Side-chain swaps in a nanobody designed against ubiquitin

The target is ubiquitin from Halobacillus salinus: MYIQVTVDLKHYNQDEIDLRLSDHTTISRLIDLAFQVQEVANKPRDGGWVKIANKRIVCNGSDTLESGGVTSGDRIEIL

The starting nanobody, numbered sequentially along its chain, is: QVQLQESGGGLVQAGGSLRLSCAASGNTLSSYNMGWYRQAPGKEREFVAAISIGGSPPYADSVKGRFTISRDNAKNTVYLQMNSLKPEDTAVYYCASGNGKYWGQGTQVTVSS

Computed backbone of the complex, before any changes:
Amino acid sequence: MYIQVTVDLKHYNQDEIDLRLSDHTTISRLIDLAFQVQEVANKPRDGGWVKIANKRIVCNGSDTLESGGVTSGDRIEIL
Amino acid sequence: QVQLQESGGGLVQAGGSLRLSCAASGNTLSSYNMGWYRQAPGKEREFVAAISIGGSPPYADSVKGRFTISRDNAKNTVYLQMNSLKPEDTAVYYCASGNGKYWGQGTQVTVSS
Repeated sequence: MYIQVTVDLKHYNQDEIDLRLSDHTTISRLIDLAFQVQEVANKPRDGGWVKIANKRIVCNGSDTLESGGVTSGDRIEIL
Repeated sequence: QVQLQESGGGLVQAGGSLRLSCAASGNTLSSYNMGWYRQAPGKEREFVAAISIGGSPPYADSVKGRFTISRDNAKNTVYLQMNSLKPEDTAVYYCASGNGKYWGQGTQVTVSS
């Protein structure tokens, strides 16, 4: 199932982006894609974690979007 | 099913230290990312720290350098070492699975001046 999310890159001083991804995509791959699109040269801080801002839960890059409980319309803050 | 129980809270003077424990039962913690969250009176719950099998643990900016999360897989327990405590650290501290499915009942931490 494809879902649409907003990825918040404020900790990397870049504008947010919208992505449409399979919910089988890992959070690690979501981070990599967002960094590629917004030309962030750094590796993710702290081993690739995100905060699902509207749910106030933090998830690790090894989870899929689905297993992390991410659904369409969620806002994902890359930590 | 995972059941989580926090312990180690209490009253401590500013500058002091506490160690919180989160014991899990019903399933192994290695199946979940684990985290600490806190809620002060009149405020929304906020993220404190998280831990997985791999990678470096993330911390909230307000606690970096003072708090350390760790895991003992043999005891199926996650810890939060809190040093250099400040009155603004006063809150109920909750442990949770990484995806927020399972929550403990919380332990009160009170930091006095």

All structures and changes in binding described here are predictions, not measurements.

1. The first design swaps Gly54 to Val in CDR2 and Gly98 to Tyr in CDR3. Gly54 has no lasting target contact, while Gly98 grazes the target's Ile57, Val58 and Cys59. The pair is expected to reduce affinity, so the starting nanobody remains the incumbent, the best design so far. Val54 only brushes target Asn60 and Tyr98 finds no stable partner, suggesting bulk added without useful packing.

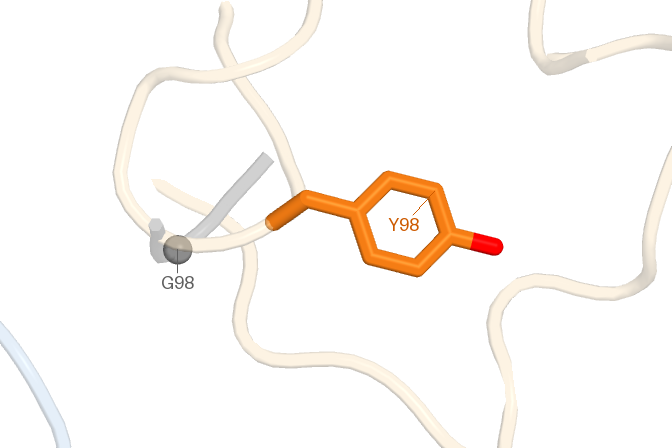
Gly98 to Tyr, with the old binder overlaid on the new pose, the old side chain gray and the new orange; target residues, blue in these close-ups, are too distant to appear. These views use one predicted model apiece and draw its polar contacts as dashes; only those that persist from model to model count as bonds in the text.

2. Asn33 to Val in CDR1 accompanies Ser56 to Tyr in CDR2. Asn33 rests on the target's Trp49 and hydrogen-bonds to its Asp63; the Ser56 backbone bonds to Trp49. A large reduction in affinity is expected. The binder shifts, Val33 keeps only the Trp49 contact, and Tyr56 disengages. Valine's side chain cannot hydrogen-bond, which may account for part of the loss.

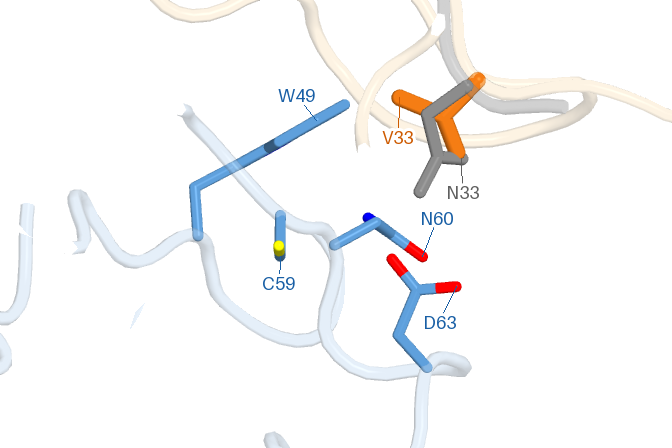
Asn33 to Val, beside target Trp49, Cys59, Asn60 and Asp63.

3. Ser52 to Tyr and Pro58 to Arg alter CDR2 residues that both lie against target Trp49, with Pro58 also meeting Asp46. Together they are expected to reduce affinity sharply. The nanobody adopts another pose, with Tyr52 against target Pro44, Trp49 and Leu79 and bonded to the Leu79 backbone, and Arg58 against Leu79. The original arrangement probably lacks room for these larger side chains.

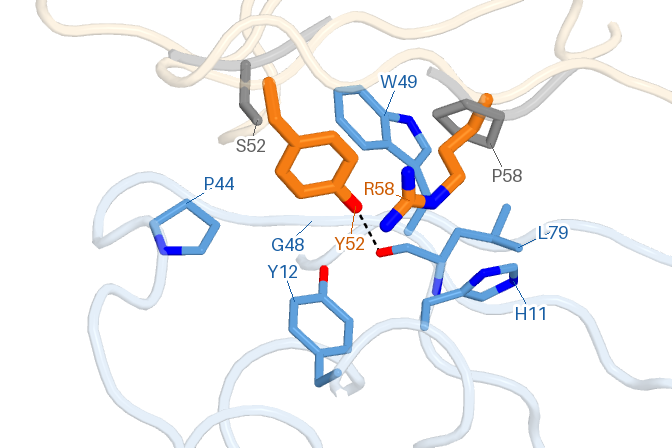
Ser52 to Tyr and Pro58 to Arg, the old binder overlaid on the new pose, near target Pro44, Trp49 and Leu79.

4. Gly98 to Val changes only the CDR3 residue that skims target Ile57, Val58 and Cys59. Affinity is expected to fall steeply. Val98 nestles against target Trp49, Val58 and Cys59, but the binder's hydrogen bonds from Asn33 to Asp63 and from Ser56 to Trp49 disappear. The branched side chain may gain its packing by disturbing its neighbors.

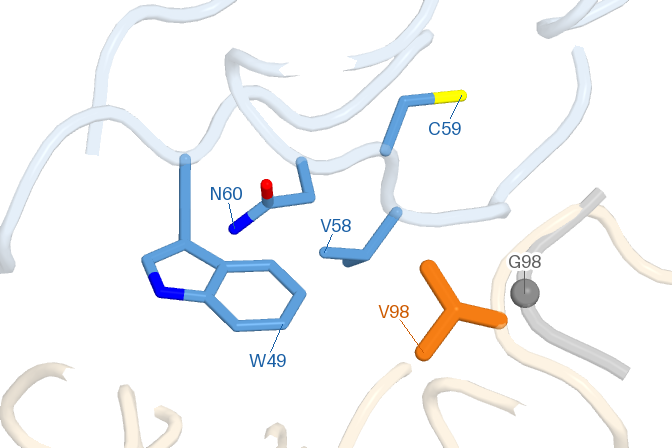
Gly98 to Val, among target Trp49, Val58, Cys59 and Asn60.

5. The next design combines Asn33 to Tyr, at the contact with target Trp49 and Asp63, with Gly98 to Asp, beside the target's Ile57 to Cys59 strand. It is expected to enhance affinity and becomes the incumbent. Tyr33 keeps a hydrogen bond to Asp63 while spreading over target Trp49, Cys59, Asn60 and Asp63; Asp98 merely grazes Val58. The binder's Asn99 gains a bond to the target's Gly68 backbone, and its Pro58 reaches Leu79. A broad ring with a polar tip plausibly suits this patch, although neither swap is tested alone.

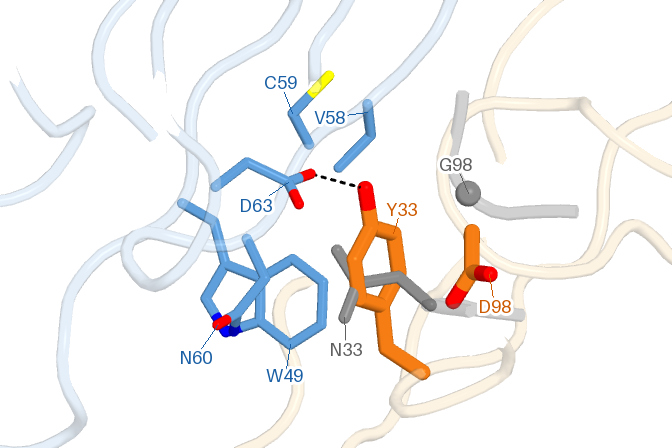
Asn33 to Tyr and Gly98 to Asp, with target Trp49, Val58, Cys59, Asn60 and Asp63.

6. Ser52 to Trp is paired with Gly100 to Arg in CDR3. The serine sits against target Trp49, and the glycine lightly touches Ile57. The expected effect is a marked reduction in affinity. No reliable binding arrangement emerges, so the cause is uncertain; tryptophan may crowd Trp49, or arginine may be repelled by the target's Lys55 and Arg56.

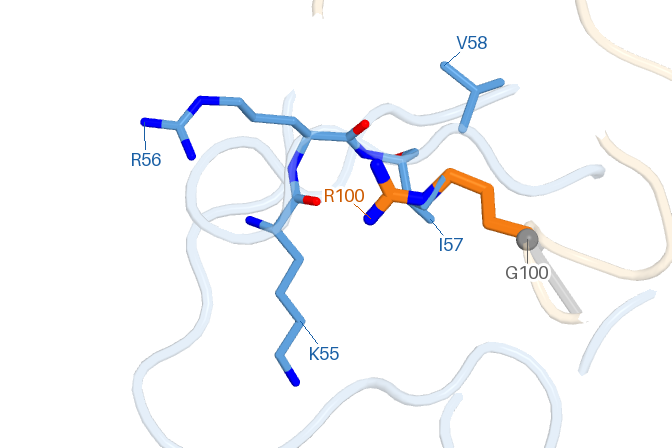
Gly100 to Arg, overlaid on the incumbent's pose, near target Lys55, Arg56, Ile57 and Val58.

7. Ile51 to Phe and Ser56 to Arg replace CDR2 residues that now brush target Trp49 and, for Ser56, Asp46. These swaps are expected to reduce affinity greatly. The binder cannot be placed with confidence, leaving no evidence of the salt bridge that arginine could in principle form with Asp46.

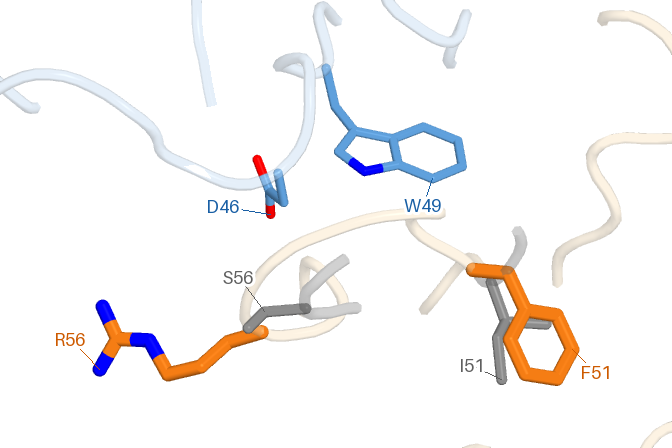
Ile51 to Phe and Ser56 to Arg, overlaid on the incumbent's pose, near target Asp46 and Trp49.

8. Ser52 to Asp and Pro58 to Phe both change contacts with target Trp49, and the proline also touches Leu79. Much lower affinity is expected. The complex has no dependable structure. Burying a charge beside Trp49 could be costly, as could replacing compact, rigid proline with a large aromatic residue.

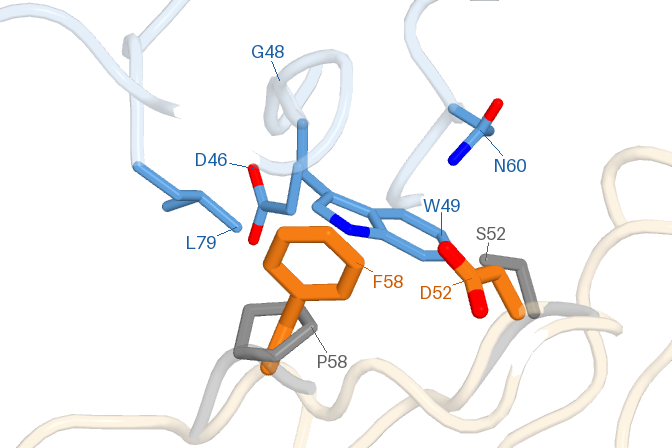
Ser52 to Asp and Pro58 to Phe, overlaid on the incumbent's pose, near target Asp46, Trp49 and Leu79.

9. Ile51 to Phe is now made alone, at a position that only grazes target Trp49. This swap is expected to reduce affinity severely, and so could by itself explain design 7. The binder's placement is again uncertain. So faint a contact does not explain the result; the larger ring may distort CDR2 from within.

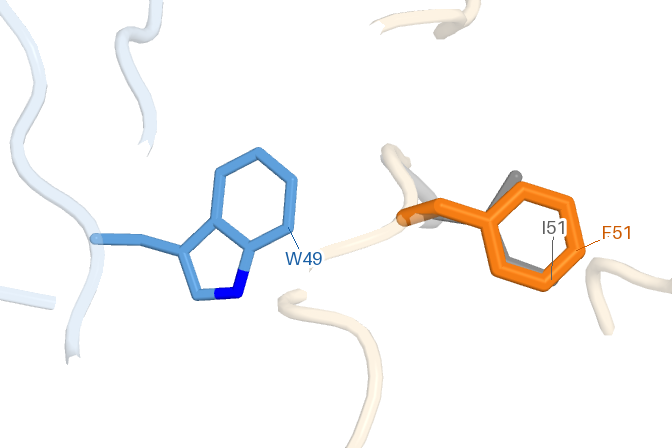
Ile51 to Phe, overlaid on the incumbent's pose, beside target Trp49.

10. Tyr33 to Gly removes the side chain that covers target Trp49, Cys59 and Asn60 and bonds to Asp63. A steep drop in affinity is expected. Gly33 scarcely reaches Trp49, the binder moves, and its Asn99 loses hydrogen bonds to the backbone of target Ser67 and Gly68. The tyrosine appears to steady the interface beyond its own contacts.

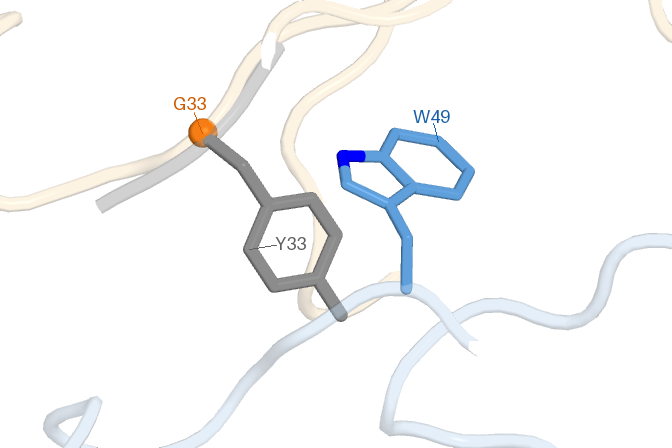
Tyr33 to Gly, the old binder overlaid on the new pose, beside target Trp49.

11. Pro57 to Ser changes a CDR2 residue with no persistent target contact. The swap is expected to enhance affinity, and this design takes over as incumbent. Ser57 just brushes target Asp46, while the binder's Ser56 gains a hydrogen bond to Trp49 and its Pro58 leaves Leu79. The benefit is probably indirect, with a freer backbone letting the loop settle against the target.

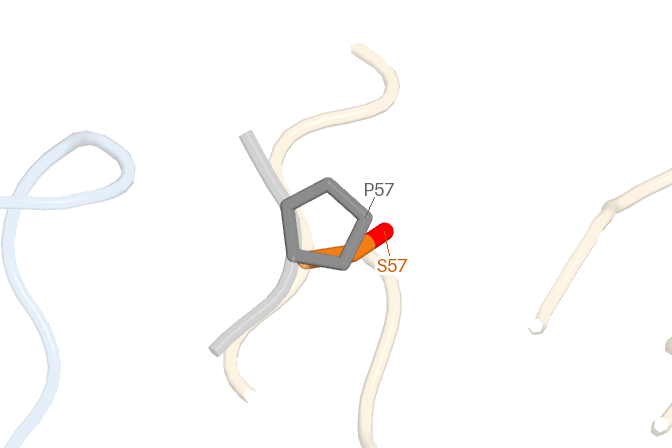
Pro57 to Ser, with no target residue near enough to draw.

12. Tyr33 to Phe is combined with Ser56 to Ile. In the incumbent, Tyr33 hydrogen-bonds to target Asp63 and the Asn60 backbone, and Ser56 to target Trp49 and the Asp46 backbone. Affinity is expected to be far lower. No trustworthy pose is found. Each swap removes a hydroxyl, so lost hydrogen bonds are a likely cause, but the two effects cannot be separated.

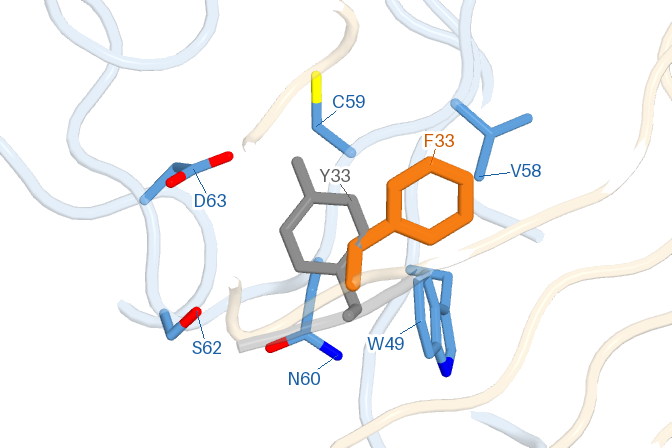
Tyr33 to Phe, overlaid on the incumbent's pose, near target Trp49, Asn60 and Asp63.

13. Leu29 to Ile in CDR1 accompanies Asp98 to Asn. Leu29 has no regular target partner, and Asp98 skims target Val58. Enhanced affinity is expected, making this the new incumbent. The replacements touch the target much as before, and the binder's Ser56 loses its bond to Trp49, so the contacts do not explain the gain. Removing a negative charge on the face that meets target Asp63 may help.

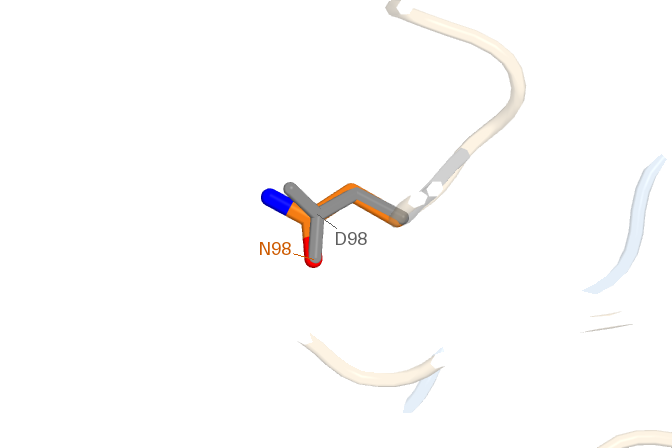
Asp98 to Asn, with no target residue within drawing range.

14. Tyr33 to Asp and Pro58 to Tyr replace the binder's partner for target Asp63 and another of its contacts with Trp49. The combination is expected to reduce affinity substantially. Tyr58 lies against target Trp49 and Leu79, but Asp33 sits close to Asp63, where like charges probably repel. The binder's Arg45, Ser56 and Asn99 also lose bonds to the target backbone.

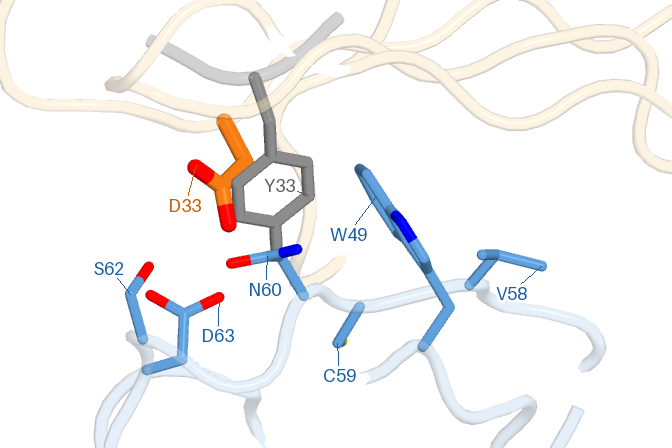
Tyr33 to Asp, near target Trp49, Asn60, Ser62 and Asp63.

15. Tyr33 to Ile exchanges the ring spanning target Trp49, Cys59, Asn60 and Asp63 for a branched aliphatic group. Here the expectation is a large loss of affinity. Ile33 retains Trp49 and Asn60 but forms no hydrogen bond, and the binder's Asn99 turns from target Gly68 toward Cys59 and Asp63. Hydrophobic contact alone seems a poor substitute for tyrosine's reach and hydroxyl.

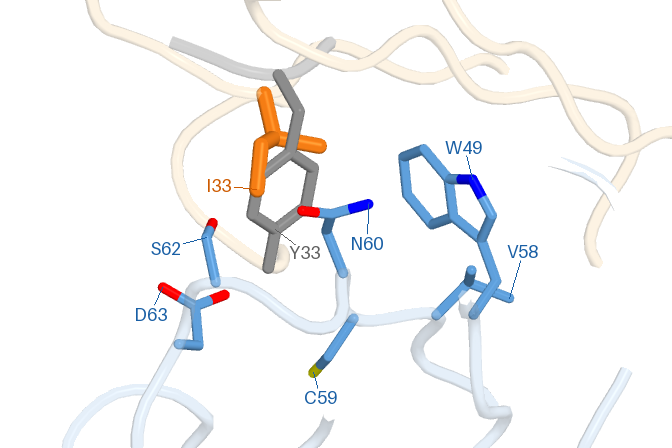
Tyr33 to Ile, near target Trp49, Cys59, Asn60 and Asp63.

16. Ala50 to Leu enlarges a CDR2 side chain that sits directly against target Trp49. It is expected to reduce affinity heavily. The prediction settles on no credible pose, perhaps because the space beside the tryptophan fits a methyl group and little more.

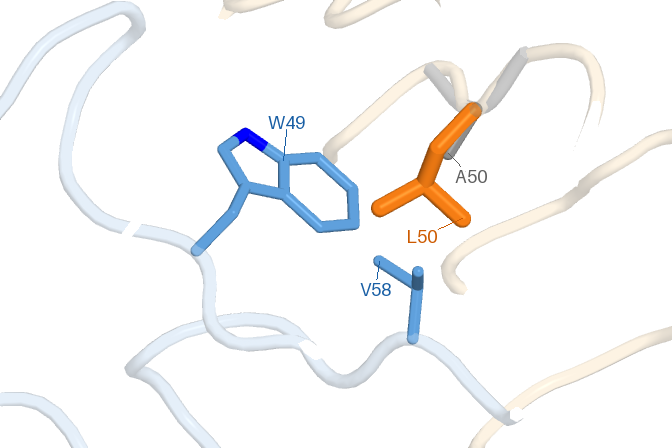
Ala50 to Leu, overlaid on the incumbent's pose, beside target Trp49 and Val58.

17. Tyr33 to Asn restores the starting residue at the contact with target Trp49, Asn60 and Asp63, while Asn98 to Ser shortens the residue grazing Val58. A pronounced reduction in affinity is expected. Asn33 meets target Asn60 and bonds to Ser62, leaving Trp49 and Asp63, and Ser98 makes only glancing contacts. The binder's Arg45 loses its bonds to the target backbone. Asparagine is probably too short to span the patch as tyrosine does.

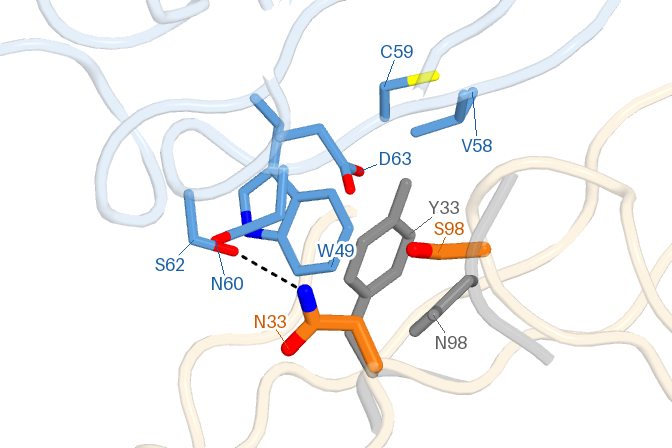
Tyr33 to Asn and Asn98 to Ser, near target Trp49, Asn60, Ser62 and Asp63.

18. Ala50 to Gly deletes the methyl against target Trp49, and Asn99 to Trp replaces the CDR3 residue bonded to the backbone of target Ser67 and Gly68. The pair is expected to reduce affinity strongly. With no convincing pose to inspect, lost packing, lost hydrogen bonds and crowding by the tryptophan all remain possible causes.

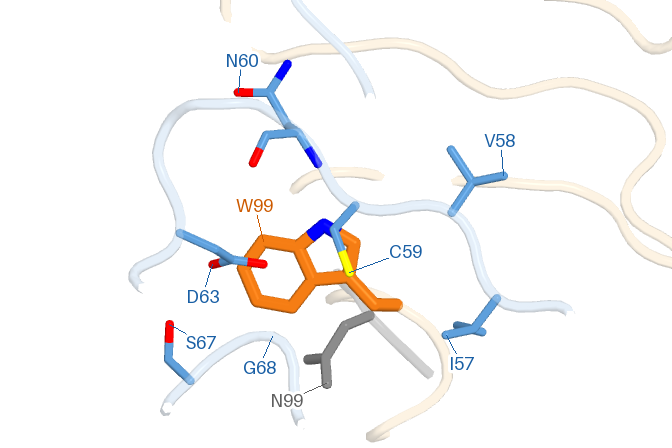
Asn99 to Trp, overlaid on the incumbent's pose, near target Asp63, Ser67 and Gly68.

Design 13 is the best overall, carrying Leu29 to Ile, Asn33 to Tyr, Pro57 to Ser and, by way of Asp, Gly98 to Asn. Its interface is confidently predicted, and its expected affinity is far above that of the starting nanobody. Its sequence is: QVQLQESGGGLVQAGGSLRLSCAASGNTISSYYMGWYRQAPGKEREFVAAISIGGSSPYADSVKGRFTISRDNAKNTVYLQMNSLKPEDTAVYYCASNNGKYWGQGTQVTVSS

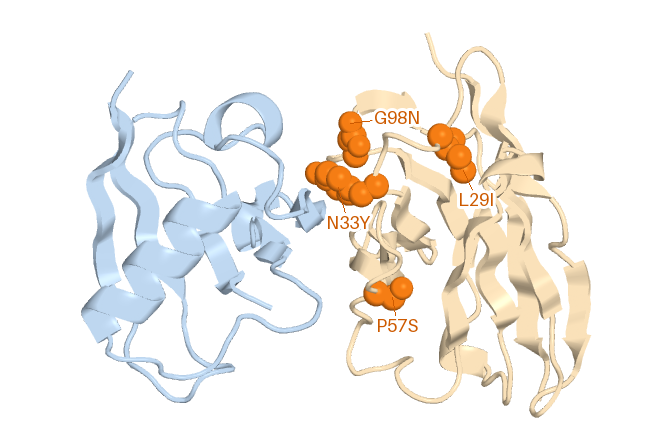
The final complex, with the target pale blue, the binder pale orange and the side chains changed from the start as orange spheres.

The predictions favor a binder that surrounds the target's Trp49 with compact side chains, here Ala50, Ser52 and Pro58, together with a tyrosine at position 33 that extends across the target's Cys59 and Asn60 to bond with Asp63. Small polar residues suit the edges: Ser56 at the backbone of target Asp46, with serine preferred to proline beside it at 57, and Asn99 at the backbone of target Ser67 and Gly68.

The framework contacts, never swapped, supply the rest. The binder's Tyr37, Phe47 and Trp103 cover target Ile57 and Val58, its Glu44 forms a salt bridge with Arg56, and its Arg45 bonds to the backbone of Lys55 and Arg56.

The predictions argue against shortening Tyr33 or placing a negative charge there, and against leucine at binder position 50, phenylalanine at 51 and valine at 98. Larger residues at 52, 56 and 58 also fare poorly, though only paired swaps test them.